The target is a bacterial surface antigen domain-containing protein, possibly just one domain of it.

Target sequence: MMNDYDRKQQENAVFFALNNLKTGQLTRWYNGNTGARGTVKVSMSYPQGSGYCRVLMSQIYYNNKKRDFSETACINSIDNTWRFVR

Starting nanobody, numbered sequentially along the chain: QVQLQESGGGLVQAGGSLRLSCAASERTSSFYAVGWFRQAPGREREFLAQINWDFGSTYYAESVKDRTTISRDNAKNTVYLEMNNLNADDTGIYFCAAIGPSRRYARGQWRYWGQGTQVTVSS

Co-folded model of the target and the binder:
């Protein structure tokens, strides 16, 4: 189980990617103390209503385990807040 | 209302360095992140660097990562951008920006922007 610091590194990478990366780009994080690491890639961006959505693909490695998952977040032009969809 | 003010711009010799400051009117701990952007005439605004509040994690655009440092001074509510080995392509308006609120609440895009400070690199 990842510690709170590594969980926050992943969360920060997610929002960094949403706000700053172009489609197809990725960011990485690594904690030399725990060996935990992750990547977050913007795999797709598409229009939705007054704004758009982005699909992120994450890979996290910790304790000889790999976790792969995707998340979709959408933003509109009015409140400029990312909302994750199910 | 959050106000961000850049300072430290001006004329710089090629090969030289810049150190920009971004002062915030409120505690910087109420932001998720502070960052720096620049815009050259006729070009799109370009992300340069970001520093996150909670653990001080830093992120850099690939094009400038080898010569750029973002840092903060919590006591002064100020975030700095240092960039070395400047060239003419670094000429432009440099903007400070912030994402709020904190990570405990829903996160937004870059919501707060300073007015920018001009940096001009002479040969």
């Amino acid at each position: 189980m990842m510690n709170d610091y590594d969980r926050k590194q992943q969360e920060n990478a997610v929002f960094f990617a949403l706000n700053n990366l172009k489609t197809g780009q990725l960011t990485r994080w690594y904690n030399g103390n725990t060996g935990a690491r992750g990547t977050v890639k913007v795999s797709m961006s598409y229009p939705q209503g007054s704004g758009y959505c982005r699909v992120l693909m994450s890979q996290i490695y910790y304790n000889n385990k790999k976790r792969d998952f995707s998340e979709t977040a959408c933003i509109n032009s009015i409140d400029n807040t990312w909302r994750f969809v199910r | 209302q959050v106000q961000l003010q850049e300072s430290g711009g001006g004329l710089v010799q090629a090969g030289g360095s810049l150190r920009l400051s971004c002062a915030a009117s409120e505690r910087t701990s109420s932001f998720y992140a502070v960052g720096w952007f620049r815009q050259a005439p006729g070009r799109e605004r370009e992300f340069l660097a970001q520093i996150n509040w909670d653990f001080g994690s830093t992120y850099y655009a690939e094009s400038v990562k080898d010569r750029t440092t973002i840092s903060r001074d919590n006591a002064k509510n100020t975030v700095y951008l240092e960039m070395n080995n400047l060239n003419a392509d670094d000429t432009g308006i440099y903007f400070c920006a912030a994402i709020g609120p904190s990570r405990r609440y829903a996160r937004g895009q870059w919501r707060y922007w300073g007015q920018g400070t001009q940096v001009t690199v002479s040969s």

All structures and binding outcomes here were computed, and none was tested experimentally.

## Round 1: Y32V/N52H/I99L

In the binder, Tyr32 of CDR1 hydrogen-bonded to target Asn12, Asn52 of CDR2 grazed the same residue, and Ile99 of CDR3 grazed target Asn19. It would seem that replacing all three left predicted affinity far below that of the starting design. No reliable pose emerged. Valine cannot make the tyrosine's hydrogen bond, but any of the three could have been responsible.

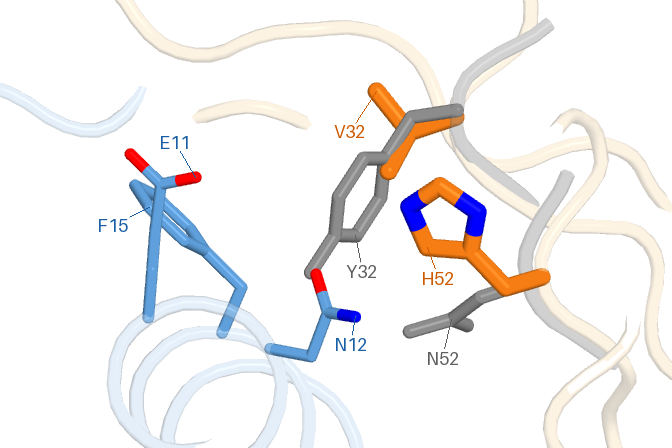
Y32V and N52H laid onto the earlier pose near target Glu11, Asn12 and Phe15, with old side chains gray, new ones orange and target residues blue. These views use one predicted model apiece and draw its polar contacts as dashes; a bond that most other predictions lack is treated as absent in the text.

## Round 2: R103N

Binder Arg103, in CDR3, had no lasting contact with the target. Carrying R103N, the binder was predicted to bind worse than the starting design, and its placement became uncertain. The contacts do not explain why.

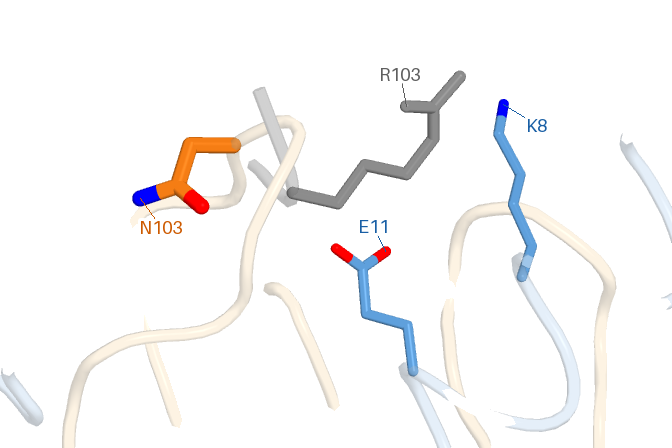
R103N with target Lys8 and Glu11.

## Round 3: D54Y/R103V/A106Y

Binder Asp54, in CDR2, lay against target Lys8 and formed a salt bridge with it. In CDR3, Arg103 made no stable contact and Ala106 brushed target Thr81. My guess from the prediction is that this trio greatly weakened binding. With no trustworthy pose, I could not separate the loss of the salt bridge from the added bulk or the removal of Arg103.

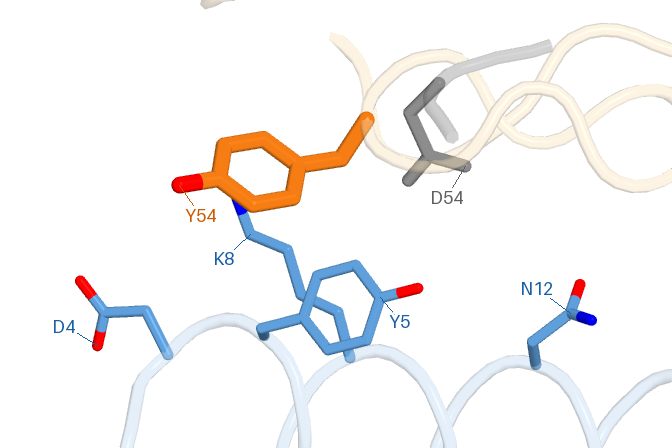
D54Y with target Asp4, Tyr5, Lys8 and Asn12.

## Round 4: Q109T

Binder Gln109, in CDR3, hydrogen-bonded to target Tyr52, rested on Ile75 and Trp82, and made a backbone-to-backbone hydrogen bond with Asn80. In the model, Q109T rendered the binder much stickier toward the target, and it became the best design so far.

Thr109 gave up Tyr52 and Trp82 but kept Ile75 and the backbone bond, while packing against Asn80 and hydrogen-bonding to Asn19. Binder Ser57 also gained a hydrogen bond to target Gln9. The short, branched threonine probably suited a site needing both polar and nonpolar contact, with less flexibility to lose on binding.

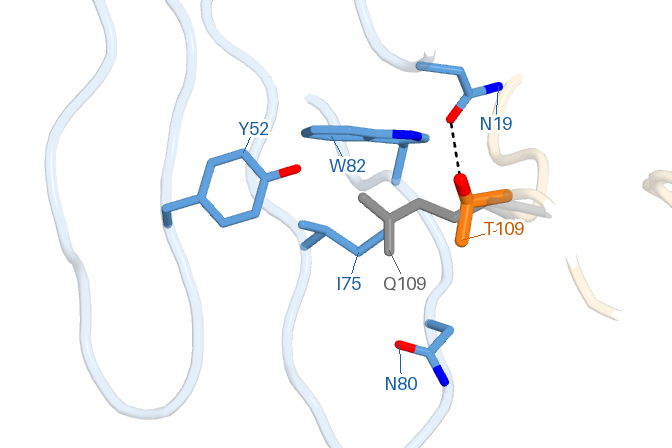
Q109T with target Asn19, Tyr52, Ile75, Asn80 and Trp82.

## Round 5: N52F

Binder Asn52 made only glancing contact with target Asn12. Predicted engagement of the target by the N52F variant waned sharply against the Q109T design. No dependable pose was found, though a phenyl ring may be too large and nonpolar for this spot.

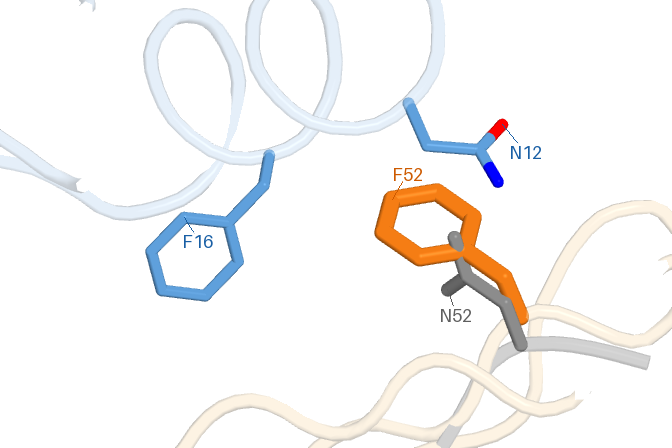
N52F with target Asn12 and Phe16.

## Round 6: S102R

Binder Ser102, in CDR3, had no consistent partner on the target. It would seem that S102R left predicted affinity about where it was, and it was not kept. The arginine found no partner either, which probably explains its neutrality, although binder Tyr32 stopped packing against target Asn12.

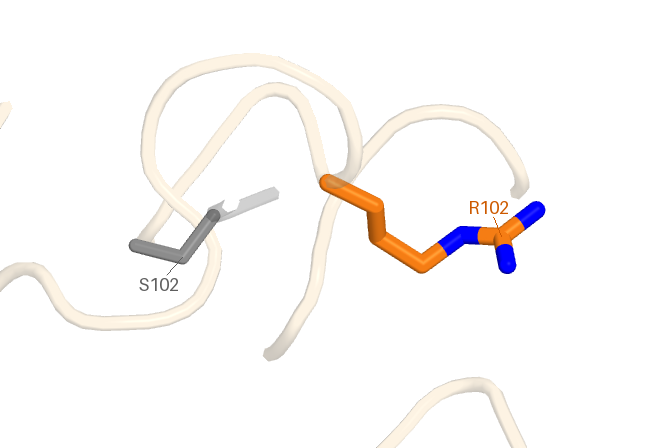
S102R, with the old binder laid onto the new pose and no target residue near enough to draw.

## Round 7: G108Y

Binder Gly108, in CDR3, lightly touched target Asn19, Asn80, Thr81 and Trp82. Carrying G108Y, the binder was expected to bind far worse than the best design so far, and it had no convincing pose. A glycine with so many close neighbours probably leaves no room for a ring.

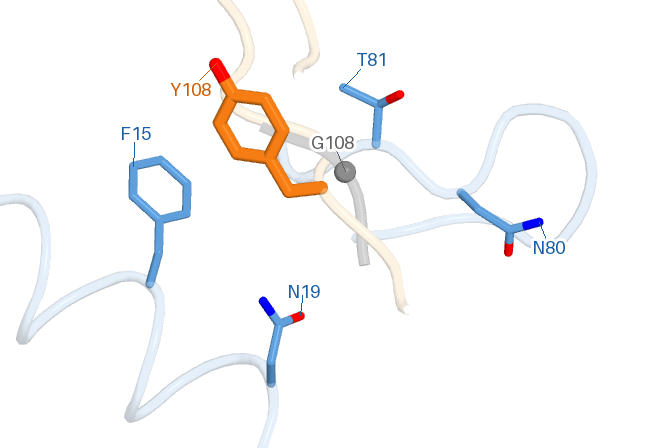
G108Y laid onto the earlier pose, with target Phe15, Asn19, Asn80 and Thr81.

## Round 8: Y59F

Binder Tyr59, in CDR2, leaned on target Phe16. My guess from the model is that Y59F left binding essentially unchanged, and it was not adopted. Phe59 packed against Asn12, Ala13 and Phe16. Binder Asn52 gained a hydrogen bond to target Asn12, while Tyr32 lost its packing there. The hydroxyl appeared dispensable at this stage.

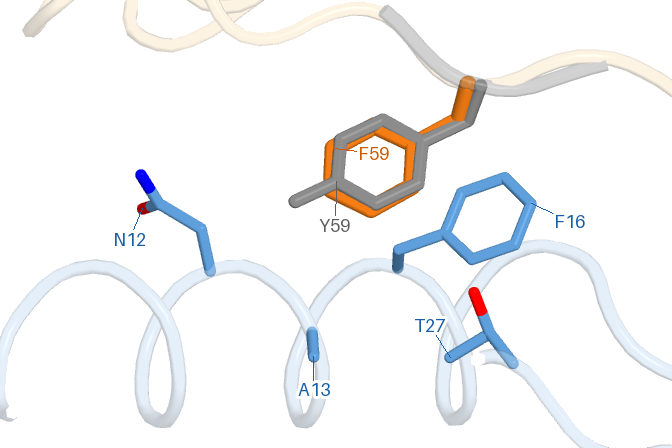
Y59F with target Asn12, Ala13, Phe16 and Thr27.

## Round 9: R107D

Binder Arg107, in CDR3, lay against target Phe15 and paired its backbone with that of Trp82. R107D rendered the modelled binder far less sticky toward the target, with no credible pose. Aspartate offers little nonpolar surface to Phe15, and its charge may have been repelled by target Glu11, which Arg107 had salt-bridged in the starting design.

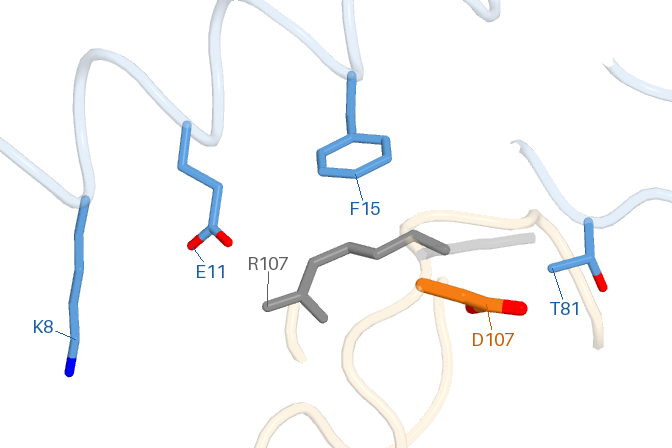
R107D with target Lys8, Glu11, Phe15 and Thr81.

## Round 10: Y59K/I99T/Y105F

Binder Tyr59 rested on target Phe16, while in CDR3 Ile99 skimmed Asn19 and Tyr105 skimmed Glu11 and Phe15. Computed engagement of the target by this variant fell steeply, and the pose was unresolved. Putting a charge beside Phe16 may have cost something, but so may either CDR3 replacement.

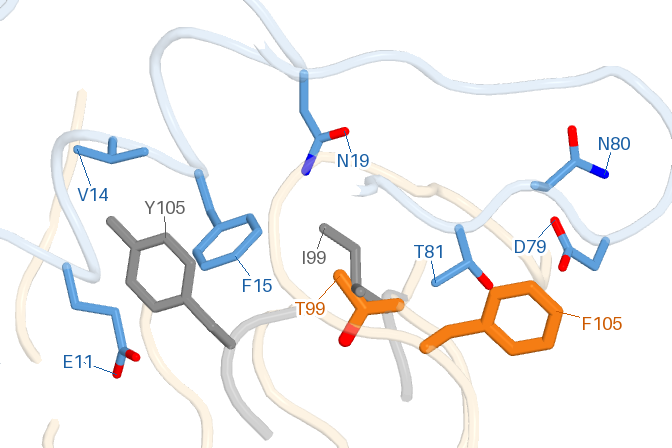
Y105F and I99T laid onto the earlier pose, with target residues including Glu11, Phe15 and Asn19.

## Round 11: Y59E

This round changed only binder Tyr59, the ring against target Phe16. It would seem that Y59E left predicted affinity lower. Glu59 still reached Phe16, but binder Tyr32 lost its packing on target Asn12, and Ser57 its hydrogen bond to Gln9. A carboxylate was probably a poor neighbour for the aromatic surface.

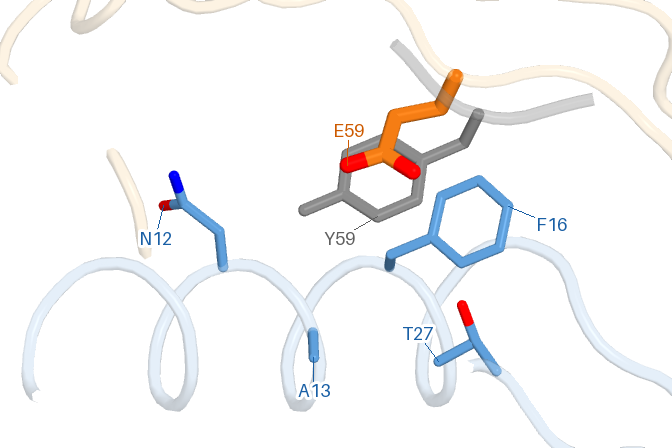
Y59E with target Asn12, Ala13, Phe16 and Thr27.

## Round 12: Q50H

Binder Gln50, in CDR2, hydrogen-bonded to target Asn20. Carrying Q50H, the binder was predicted to bind far worse than the best design so far, and could not be placed reliably. Histidine can form hydrogen bonds too, but its rigid ring may not have matched the reach and angle of the glutamine amide.

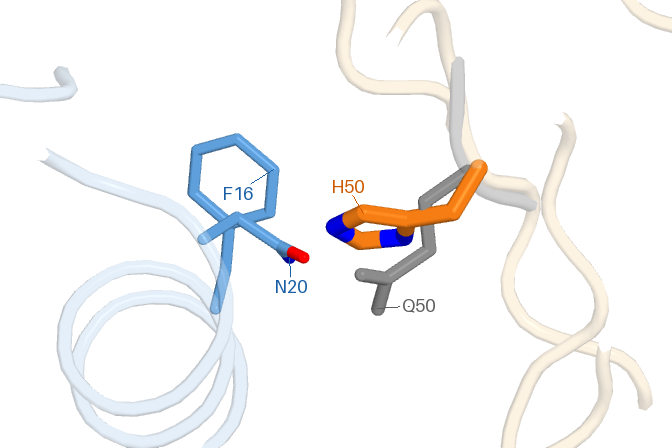
Q50H laid onto the earlier pose, with target Phe16 and Asn20.

## Round 13: Y59P

Binder Tyr59, still packed against target Phe16, was next replaced with proline. My guess is that Y59P left modelled binding about the same, and it was not retained. Pro59 kept the Phe16 contact, but the pose shifted: binder Tyr32 lost both its hydrogen bond and its packing with target Asn12, and Phe55 came off Tyr5. Position 59 apparently needed uncharged packing surface more than aromaticity.

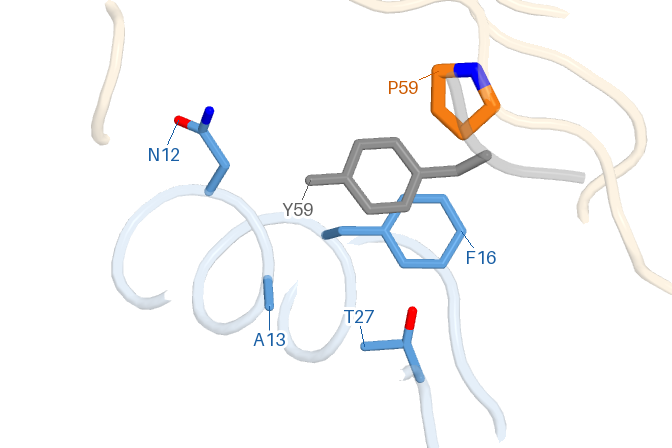
Y59P with target Asn12, Ala13, Phe16 and Thr27.

## Round 14: S57N

Binder Ser57, in CDR2, hydrogen-bonded to target Gln9. In the prediction, S57N rendered the binder stickier, and it joined Q109T in the best design so far. Yet Asn57 lost that bond and only brushed Gln9 and Asn12. An amide is a reasonable neighbour for those two amides, but the contacts did not account for the gain.

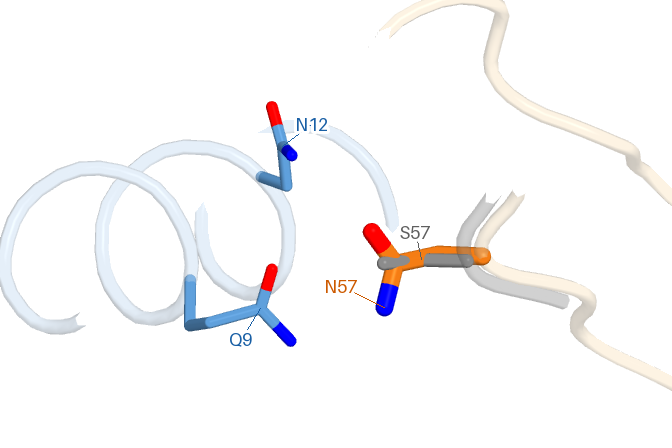
S57N with target Gln9 and Asn12.

## Round 15: N52F

N52F was tried again with Asn57 present, binder Asn52 still just grazing target Asn12. Predicted engagement by the variant waned markedly. This time there was a pose, with Phe52 against target Asn12 and Phe16. I suspect that this packing could not make up for crowding a polar site.

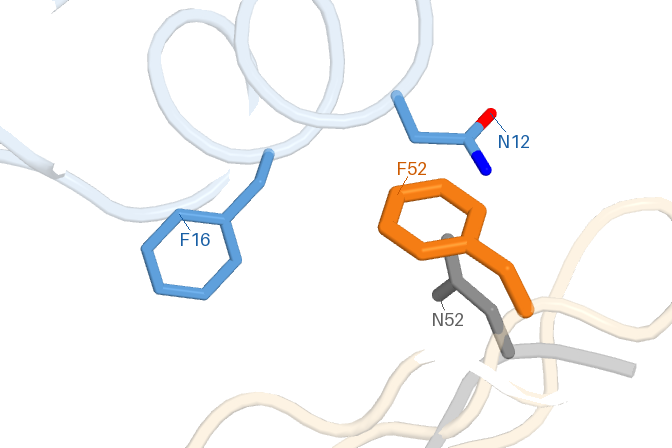
N52F in the Asn57 background, with target Asn12 and Phe16.

## Round 16: F55I/S102R/R107V

Binder Phe55, in CDR2, covered target Tyr5 and Lys8. Ser102 had no regular contact, and Arg107 packed against Phe15 with a backbone bond to Trp82. It would seem that the three replacements together left predicted affinity higher, and all were carried forward.

Ile55 held Tyr5 and Lys8 and added Gln9, Val107 preserved both of the arginine's contacts, and Arg102 formed a salt bridge with target Glu11. Binder Asn52 and Asp54 gained hydrogen bonds to target Asn12, with Asn52 also packing against it. S102R alone had been neutral, so perhaps removing Arg107 opened the way to Glu11, but no single replacement could be credited.

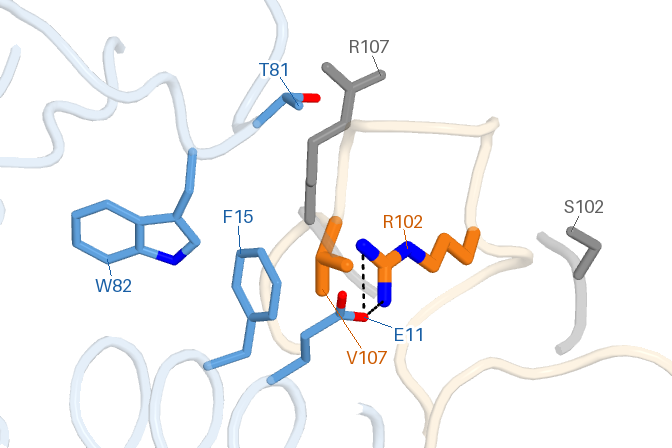
R107V and S102R with target Glu11, Phe15, Thr81 and Trp82.

## Round 17: N52F

Binder Asn52 now both hydrogen-bonded to and packed against target Asn12. Carrying N52F, the binder was expected to bind worse than the best design so far.

Phe52 lay against Asn12 and Phe16, and binder Tyr32, Gln50 and Tyr59 gained packing on target Asn12, Phe16 and Thr27, respectively. However, the hydrogen bond from position 52 disappeared, as did those from Tyr59 to the backbone of Asn12 and Ala13. As in the earlier backgrounds, the ring seemed a poor fit for polar surroundings.

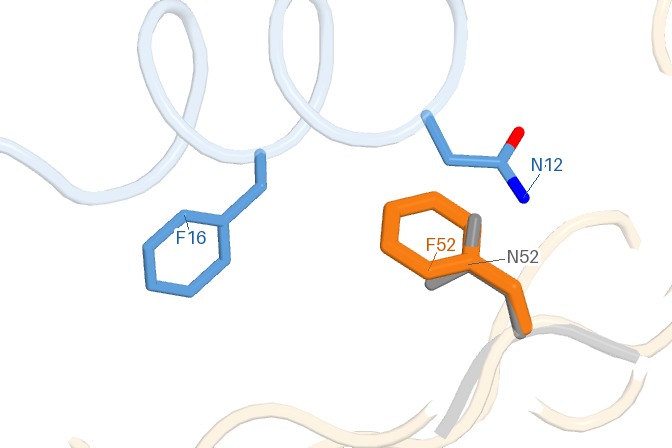
N52F in the Ile55, Arg102 and Val107 background, with target Asn12 and Phe16.

## Round 18: D54W

Binder Asp54 hydrogen-bonded to target Asn12. My guess from the computation is that D54W weakened binding severely. Trp54 lay against Lys8 and made no bond to Asn12. A small acid probably suits a position between a lysine and an amide better than a large ring, which also fits the variant containing D54Y.

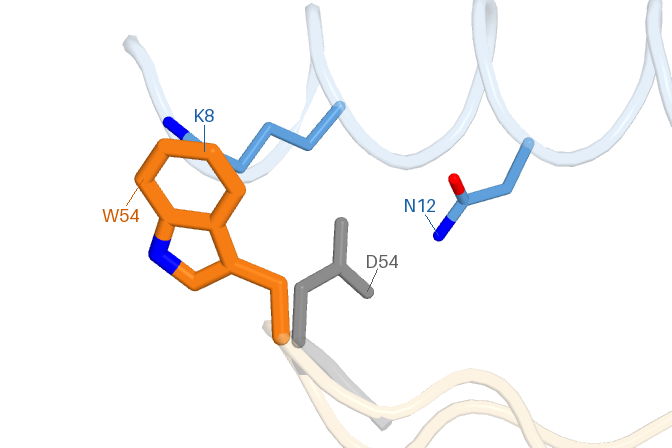
D54W with target Lys8 and Asn12.

## Round 19: N57Y/I99R/W110S

Binder Asn57 by now hydrogen-bonded to target Asn12, Ile99 just reached Asn19, and Trp110, in CDR3, both hydrogen-bonded to and rested on Asn20. These replacements rendered the modelled binder much less sticky, with no well-defined pose. Two hydrogen-bonding side chains were exchanged and a charge added at once, so the cause remained open.

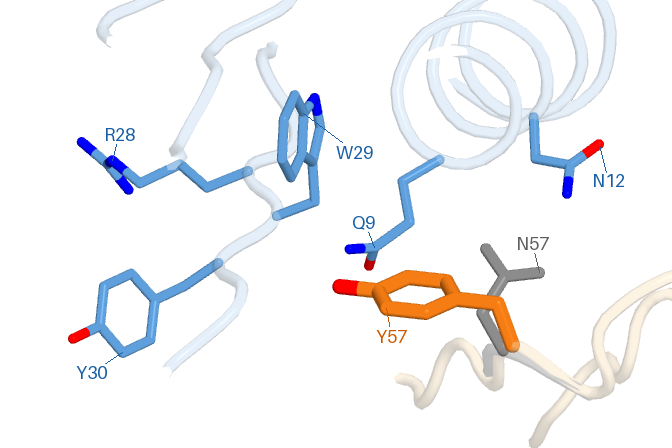
N57Y with target Gln9, Asn12, Arg28, Trp29 and Tyr30.

## What the target wants from a binder

The best design overall came from round 16 and carried F55I/S57N/S102R/R107V/Q109T. It had a confidently modelled interface and was predicted to bind far better than the starting nanobody.

Final sequence: QVQLQESGGGLVQAGGSLRLSCAASERTSSFYAVGWFRQAPGREREFLAQINWDIGNTYYAESVKDRTTISRDNAKNTVYLEMNNLNADDTGIYFCAAIGPRRRYAVGTWRYWGQGTQVTVSS

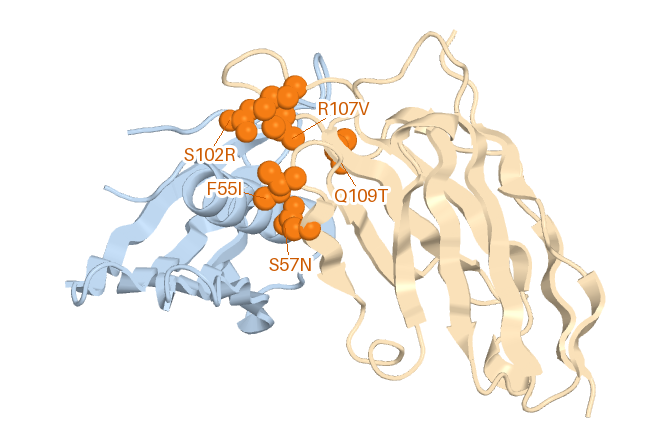
The final complex, with the target pale blue, the binder pale orange and side chains that differ from the start as orange spheres.

The predictions favored polar partners for three helical asparagines on the target. Asn12 hydrogen-bonded with binder Tyr32, Asn52, Asp54 and Asn57, Asn19 with Thr109 and the Gly108 backbone, and Asn20 with Gln50 and Trp110. Compact threonine at 109 gave the largest isolated gain, and asparagine was preferred to serine at 57.

Around these bonds, the models favored uncharged packing surfaces: binder Ile55 against target Tyr5, Lys8 and Gln9, Tyr32 and Val107 against Phe15, and framework Phe47 and Tyr59 against Phe16. Binder positions 107 and 109 also paired backbones with target Trp82 and Asn80, and Arg102 met Glu11, though its own contribution was unproven.

The predictions argued against large rings at binder positions 52, 54 and 108, histidine at 50, acids at 59 and 107, and trading Arg103 for asparagine. Above all, they favored keeping the side chains near target Asn12 able to hydrogen-bond, even when a ring offered more packing.